# Designing a minibinder against a Roseibium Hpt domain

The target is an Hpt domain-containing protein from Roseibium.

Target sequence: MSLSKLDVLIAHHCETLKEMMNELTKLYRQGSSSGLPDAHTMGVLHKIKGSSGTIGFMNVNAAAASLEALLQASAANGWERDAYRCEIEKHLMSLENLVREIRPEQSSLFGRKI

Starting binder sequence: SSSSEEEKELKELIAEALSVLIELRIEEAKESGVSPEKIAEFKKSARKFLDDLRNEKDPEELIIEVLSKISDAFDYVAGKN

Here is the predicted structure of the unmutated complex.
């Protein structure tokens, strides 16, 4: 049984997600001391969310969506003290753990006959 | 030269894999009862994303963007807002 071209793309995207997650973490920490994440940081998160959903990594998609929603709610209600920061960091850690352990077989599309 | 050929081969592999993803999304939309008109809109958007990828000099940078755009386009036409 050979890997399909889709399976190869899925495997390739696992490595891309790891790279993007590292970038997201760096951007968040560089900008997080006193302010909300900038548009570039939010854009990286959006791409992690959207791309993971398209390629069938639904747990990563859900975790990225939860973090995005929390950051958007924080921005809409005004950035408040450490209460939001703690919850954001919990969500960021959860997403990071999922991406660190990501495997192609976790995609709902992996191994699909076409 | 050798590097250029490897990039061309990767780009074609990516485009072919994305075509499969798009067809799977089309079948999902049909099974979910999405109108033929909305499916045609999605096909048109997806064709453009594939064309953009094929014209891109550095396709690896574009893959995540295309995957994200496919997500946005599908959510729009399938009513998953």
């Amino acid at each position: 049984m050979s890997l399909s071209k889709l399976d190869v793309l899925i495997a390739h995207h696992c490595e891309t997600l790891k790279e993007m997650m590292n970038e997201l973490t760096k951007l968040y920490r560089q900008g997080s001391s006193s302010g909300l994440p900038d548009a570039h940081t939010m854009g990286v998160l959006h791409k992690i969310k959207g791309s993971s959903g398209t390629i069938g990594f639904m747990n990563v998609n859900a975790a990225a969506a939860s973090l995005e929603a929390l950051l958007q709610a924080s921005a809409a209600n005004g950035w408040e003290r450490d209460a939001y920061r703690c919850e954001i960091e919990k969500h960021l850690m959860s997403l990071e753990n999922l991406v660190r352990e990501i495997r192609p077989e976790q995609s709902s599309l992996f191994g699909r006959k076409i | 030269s050798s590097s250029s050929e490897e990039e061309k081969e990767l780009k074609e592999l990516i485009a072919e894999a994305l075509s499969v993803l798009i067809e799977l999304r089309i079948e999902e939309a049909k099974e979910s009862g999405v109108s033929p008109e909305k499916i045609a809109e999605f096909k048109k958007s997806a064709r453009k994303f594939l064309d953009d990828l094929r014209n891109e000099k550095d396709p690896e940078e574009l893959i995540i963007e295309v995957l994200s755009k496919i997500s946005d386009a599908f959510d729009y036409v399938a009513g998953k807002n």

All structures and binding outcomes here come from computed models of the complex, and none has been measured.

## Binder helices 1 and 3

Is there any binding penalty from making I64W and D72Y together in the binder? Yes, a penalty is predicted. In the starting design, helix 3 rests Ile64 against the target's His13, Thr16, Met20, Lys47 and Ser51, while Asp72 hydrogen-bonds to the target's His46. The variant cannot be placed reliably, so its contacts are unknown. Tryptophan may be too bulky, or the aspartate may be missed. The starting design remains the parent sequence.

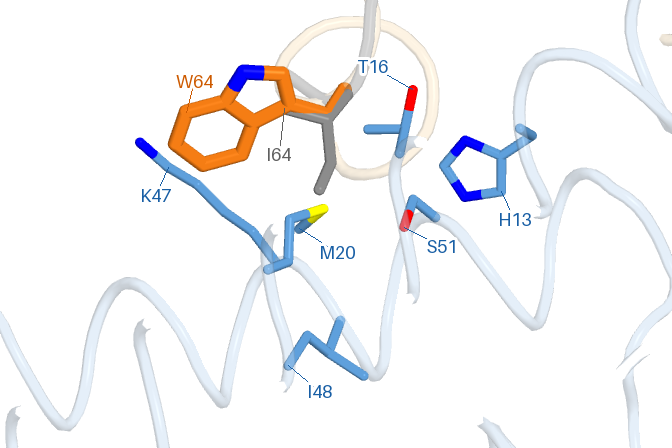
I64W near target His13, Thr16, Met20, Lys47 and Ser51, with the old side chain gray, the new one orange and target residues blue. The close-ups each come from a single predicted structure, whose polar contacts are dashed; the text follows the consensus of the predictions, so the two can differ.

Would the I14F variant be a stronger or a weaker candidate for binding the target? Stronger, the model suggests. On binder helix 1, Ile14 makes no consistent contact, whereas Phe14 lies against the target's Leu9 and His12. The aromatic ring probably covers surface that the shorter isoleucine cannot reach. I14F joins the parent sequence.

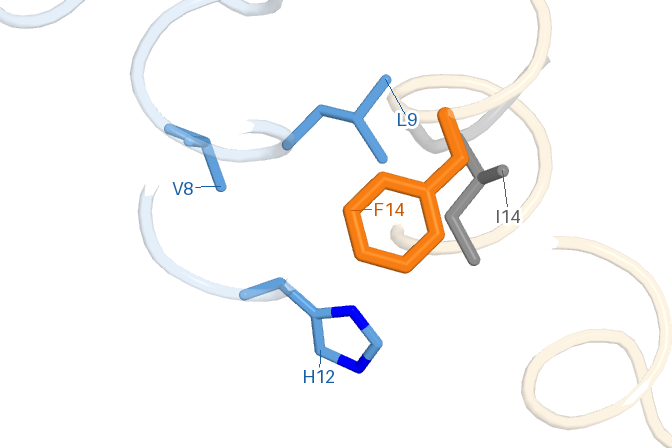
I14F beside target Val8, Leu9 and His12.

Would R25K with I64V be considered an affinity-maturing change? Yes, the pair is predicted to mature affinity. The binder's Arg25 touches the target's Thr54 and hydrogen-bonds to the backbone of Gly53 and Thr54, and Lys25 gives all this up. Val64 keeps isoleucine's contacts with the target's Thr16, Met20 and Lys47. The smaller side chain may fit more comfortably, but the contacts do not explain the gain, and neither substitution can be credited alone. Both carry forward.

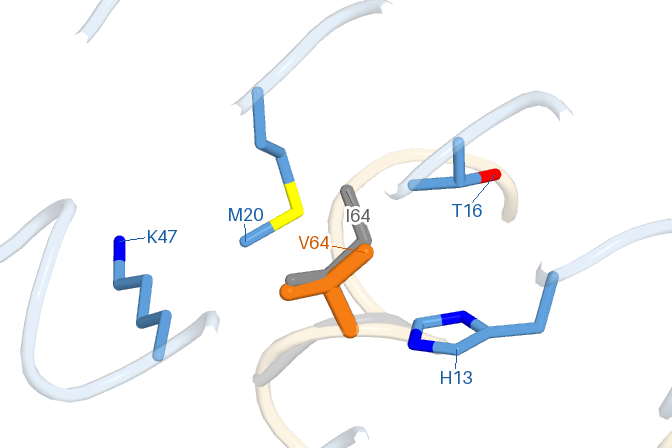
I64V among target His13, Thr16, Met20 and Lys47.

## Around the target's Gly50 and His12

Does S71A bring any binding penalty? None is predicted, and no bonus either. Serine and alanine at this helix 3 position both sit against the target's Gly50. Glycine has no side chain, so a small residue can approach closely, and the hydroxyl appears dispensable. The parent sequence keeps Ser71.

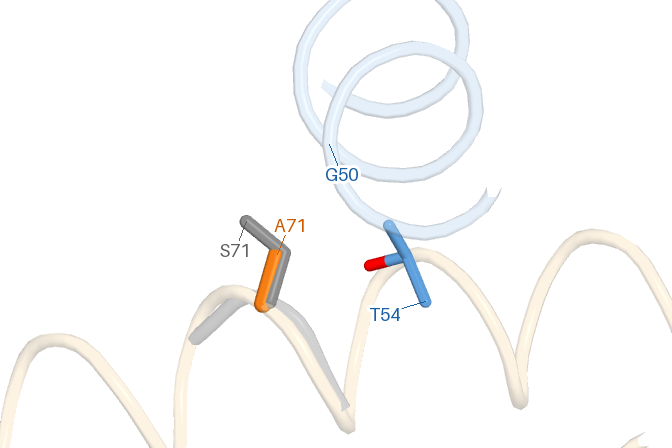
S71A next to target Gly50 and Thr54.

Is the F14Y variant a stronger or a weaker candidate? Neither; it seems equivalent in the model. Tyr14 stays on the target's Leu9 and His12 and adds a hydrogen bond to His12, but loses phenylalanine's contact with Val8. Elsewhere, binder Ile63 meets target Leu9, while binder Leu67 leaves target Ile55. These shifts may cancel, with the shared ring doing most of the work. Phe14 stays.

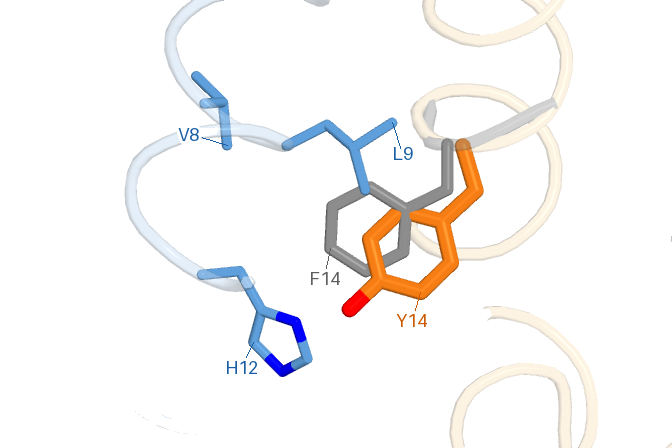
F14Y beside target Val8, Leu9 and His12.

Would S68A count as affinity-maturing? No, predicted affinity stays flat. On binder helix 3, Ser68 leans on the target's Lys47, whereas Ala68 leans on Gly50. One small contact replaces another, apparently an even trade, and the parent sequence is unchanged.

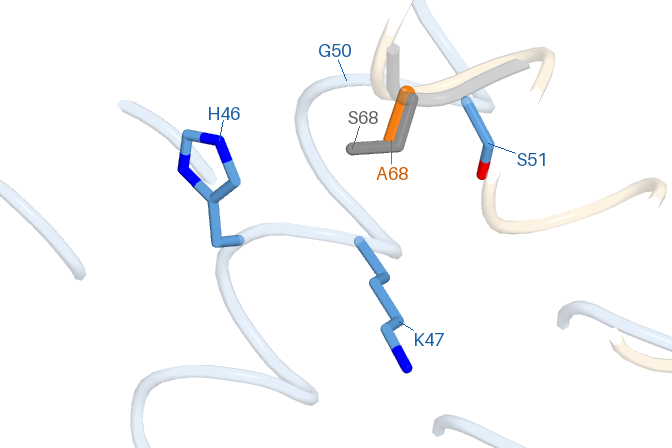
S68A near target His46, Lys47, Gly50 and Ser51.

## Around the target's Leu6 and Lys47

Is there a binding penalty from L21M? Yes, and the predicted penalty is large. On binder helix 1, Leu21 touches the target's Leu6, but Met21 reaches toward Thr54, Ile55 and Leu109 instead. Binder Ile63 gains target Leu9, and binder Val64 loses target Thr16. The long, flexible methionine may disturb how the helices seat, so touching more residues need not mean fitting better. It is not kept.

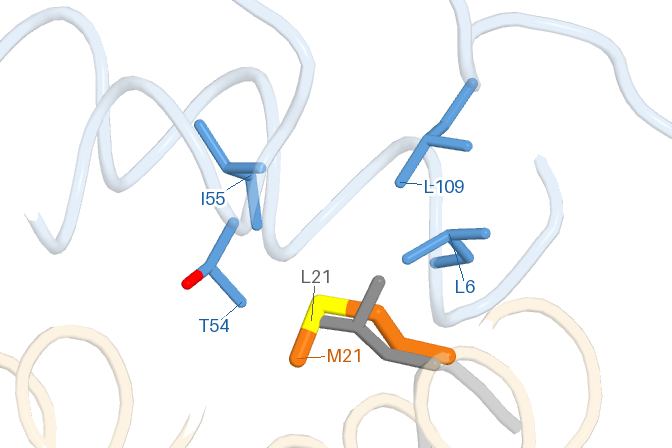
L21M among target Leu6, Thr54, Ile55 and Leu109.

Would E65Y make a stronger or a weaker candidate? Weaker, by prediction. Glu65, on binder helix 3, lies against the target's Lys47 and forms a salt bridge with it. Tyr65 finds no lasting partner. Losing the negative charge opposite that lysine is the likely cost, and Glu65 stays.

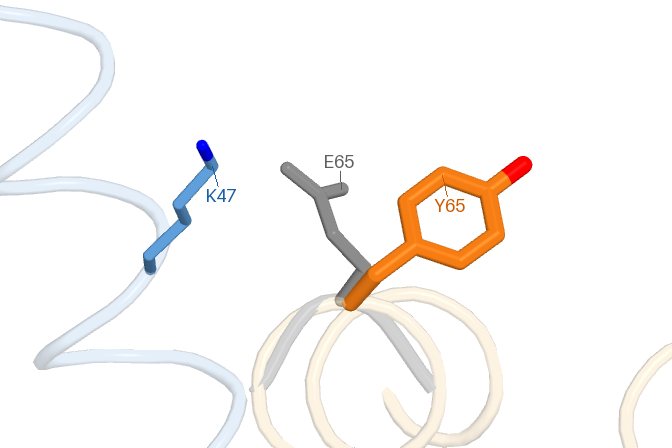
E65Y opposite target Lys47.

Do E65D and S71A together mature affinity? No, computed affinity holds level. The binder's shorter Asp65 gives up packing against the target's Lys47 but preserves the salt bridge, and Ala71 again sits on the target's Gly50. Set beside the tyrosine result, this suggests that charge matters more than length at position 65. Neither substitution is adopted.

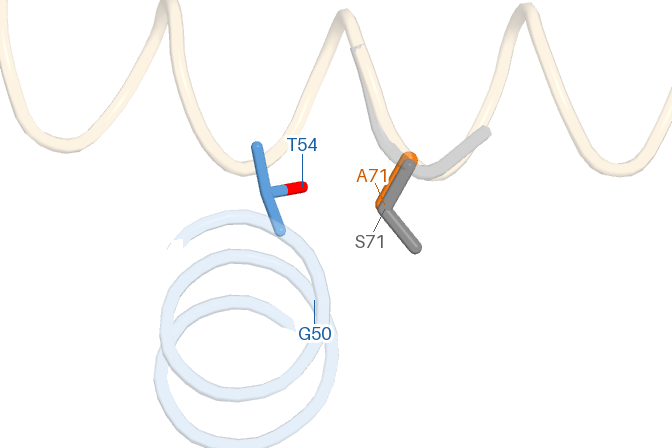
S71A, from the variant that also carries E65D, near target Gly50 and Thr54.

Any binding penalty from L21I? None; the model predicts a bonus. Like leucine, and unlike methionine, the binder's Ile21 rests on the target's Leu6. Contact with target Leu9 is gained by binder Ile63 and lost by binder Leu18. The Ile63 contact also appears with L21M, so it cannot be the whole explanation. Isoleucine's branch near the backbone may simply suit this space. L21I enters the parent sequence.

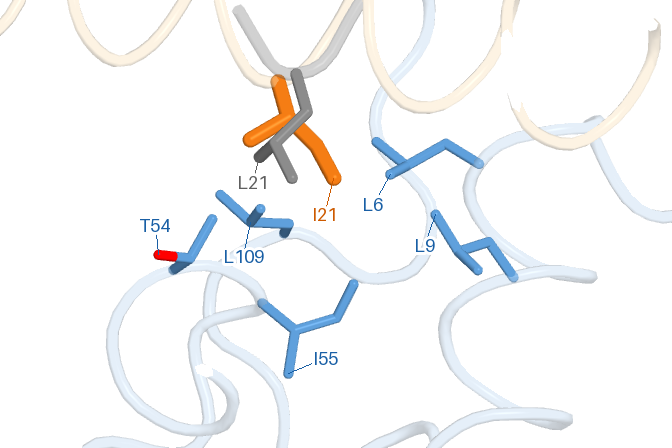
L21I among target Leu6, Leu9, Thr54, Ile55 and Leu109.

## Facing the target's C-terminal loop

Would the L24I variant be a stronger or a weaker candidate? Neither; the two are modelled as about equal. Leu24, on binder helix 1, nestles against Leu109, Arg112 and Ile114 in the target's loop. Ile24 holds Leu109 and Arg112 but lets go of Ile114. This site seems to accept either branched hydrophobic shape, and Leu24 remains.

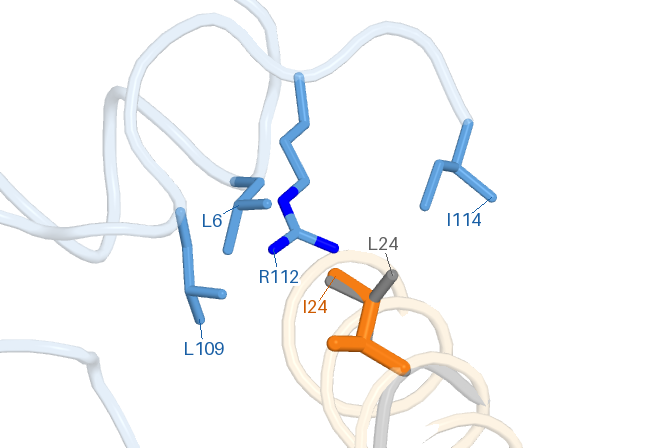
L24I near target Leu6, Leu109, Arg112 and Ile114.

Is L24K an affinity-maturing change? No, it is expected to erode affinity. Of those target loop residues, the binder's Lys24 retains only Leu109, although binder Ala17 picks up target Leu6. Lysine plausibly fares badly because it brings a positive charge near the target's Arg112 and covers the hydrophobic patch less well. The parent sequence stands.

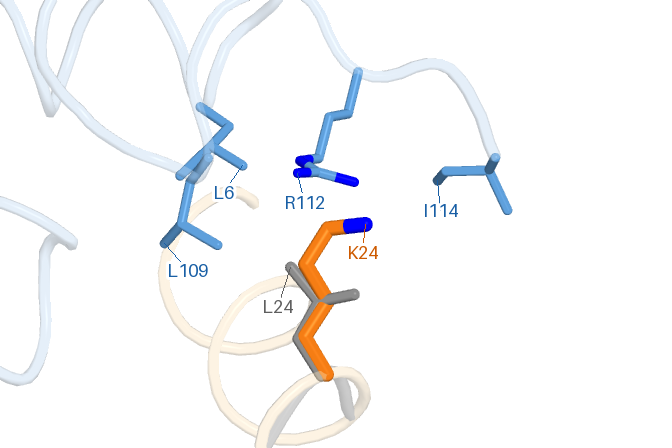
L24K near target Leu6, Leu109, Arg112 and Ile114.

Does pairing L18A with L24I carry a binding penalty? The prediction shows neither penalty nor bonus. In this parent sequence Leu18 only grazes the target's Leu9, as does Ala18, and Ile24 again contacts the target's Leu109 and Arg112 without Ile114. Since L24I is neutral alone, the leucine at binder position 18 appears to contribute little. Neither substitution is kept.

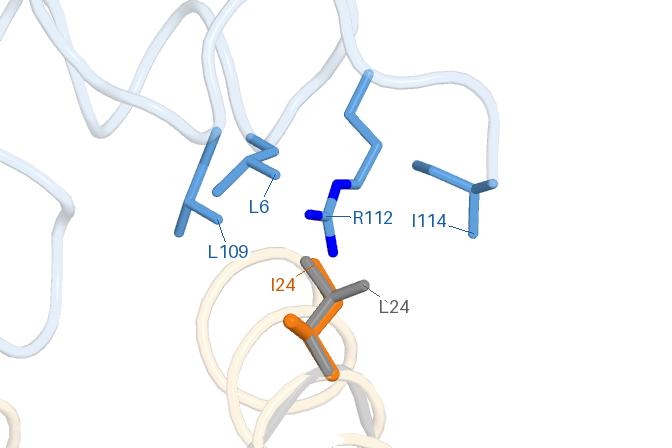
L24I, from the variant that also carries L18A, near target Leu109, Arg112 and Ile114.

## The helical faces and their margins

Would a variant with E16F, A17I, V20L and L67F be a stronger or a weaker candidate? Far weaker, according to the model. The binder's Glu16 forms a salt bridge with the target's Lys5, whereas Phe16 merely brushes Ile114. Ile17 contacts target Leu6 and Leu9, where alanine contacts Lys5 and Leu9. Leu20 stays on target Ile114, and Phe67 keeps leucine's contacts with target His13, Ser51, Thr54 and Ile55, including a backbone hydrogen bond to Thr54.

Nearby, binder Ile21 trades target Leu6 for Leu109, binder Leu24 loses target Ile114, and binder Ile63 loses target Leu9. Every substitution adds bulk, so crowding and the broken salt bridge are both plausible causes, but no single change can be blamed. None carries forward.

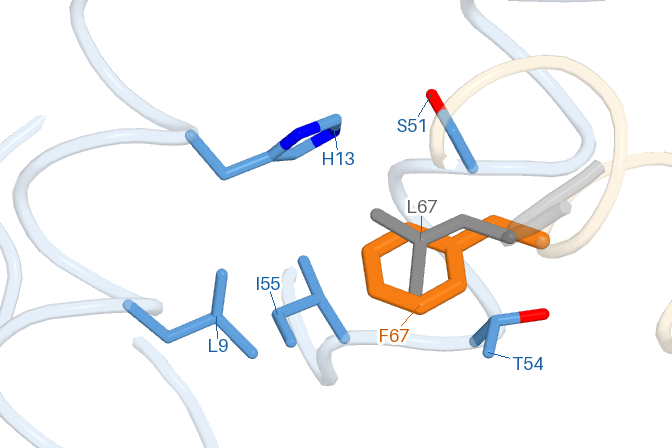
L67F among target Leu9, His13, Ser51, Thr54 and Ile55.

Would F14Q with E65D be considered affinity-maturing? No, predicted affinity falls. The binder's Gln14 hardly reaches the target's Leu9 and abandons His12, both of which phenylalanine covers. Asp65 maintains the salt bridge to target Lys47, while binder Leu67 loses target Ile55. Because E65D is tolerated in an earlier variant, the missing ring is the likelier cause. The parent sequence keeps Phe14 and Glu65.

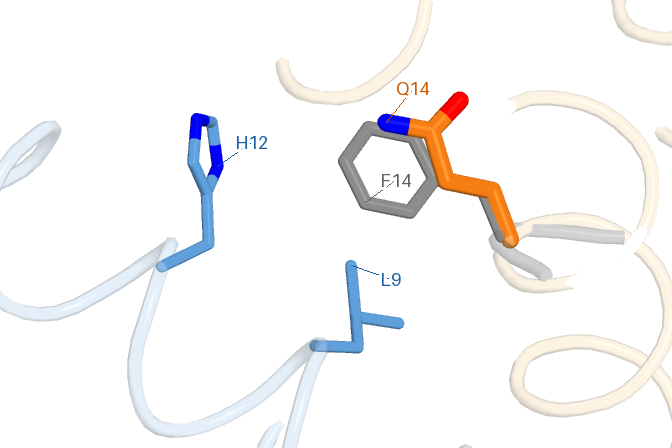
F14Q beside target Leu9 and His12.

Is any binding penalty attached to K44A? None is computed, nor any bonus. Position 44 lies on binder helix 2, and neither lysine nor alanine there makes regular contact with the target, which probably explains the indifference. Lys44 stays.

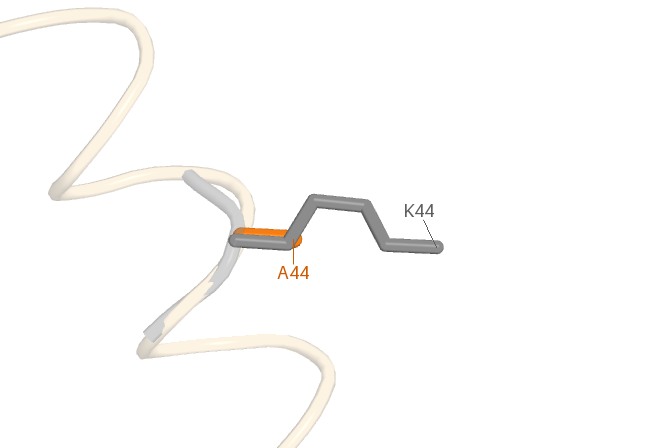
K44A, with no target residue close enough to be drawn.

Would combining S4K, L10Q, L13T and S68A give a stronger or a weaker candidate? Stronger, the prediction says. Binder position 4 stays clear of the target as serine or lysine. Gln10 lightly touches the target's His12, where leucine has no consistent contact, and Thr13 preserves leucine's contacts with target Lys5 and Val8. Ala68 settles on target Gly50, whereas serine only skims that region.

Elsewhere, binder Ala17 gains target Leu6, and binder Glu60 both touches and hydrogen-bonds to target His12. A small adjustment in seating may account for the gain, though it cannot be assigned to one substitution, and S68A alone is neutral in an earlier parent sequence. All four are kept.

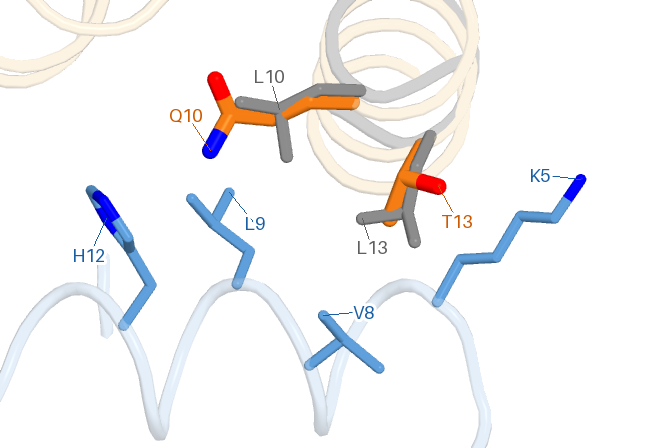
L13T and L10Q near target Lys5, Val8, Leu9 and His12.

## What the target asks of a binder

That last variant is the best design overall. It has a confidently modelled interface and is predicted to bind far better than the start, from which it differs by S4K, L10Q, L13T, I14F, L21I, R25K, I64V and S68A.

Final binder sequence: SSSKEEEKEQKETFAEALSVIIELKIEEAKESGVSPEKIAEFKKSARKFLDDLRNEKDPEELIVEVLAKISDAFDYVAGKN

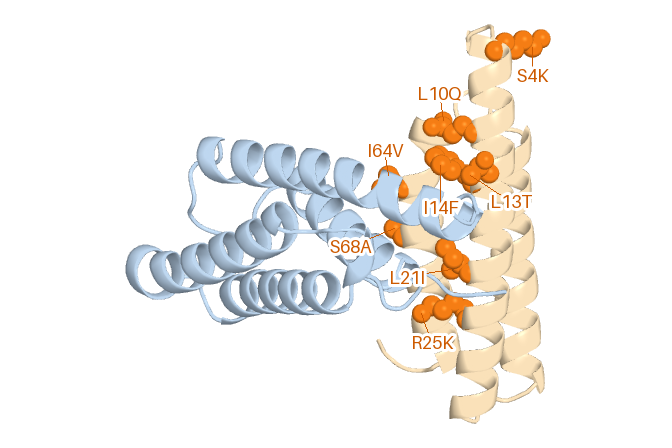
The final complex, with the target pale blue, the binder pale orange and side chains that differ from the start as orange spheres.

On binder helix 1, the predictions favor an aromatic ring at position 14 over the target's Leu9 and His12, isoleucine at 21 against Leu6, and leucine or isoleucine at 24 against the loop around Arg112. The best design also keeps compact residues at 13, 17 and 20, and pairs Glu16 with the target's Lys5.

On helix 3, the favored design sets Val64 against the target's Thr16, Met20 and Lys47, and Leu67 against His13, Ser51, Thr54 and Ile55. Binder Ile63 and Ile70 add packing, while Glu60 and Asp72 hydrogen-bond to the target's His12 and His46, respectively. Serine or alanine suits positions 68 and 71, opposite the target's Gly50. An acidic residue is preferred over tyrosine at 65, although its salt bridge to target Lys47 is not a steady feature of the final model.

The predictions argue against methionine at binder position 21, lysine at 24 and, probably, glutamine at 14. They also disfavor the combinations that add bulk at 64 and 72, or at 16, 17, 20 and 67. Overall, they favor snug hydrophobic side chains and matched charges, with an aromatic ring reserved for position 14.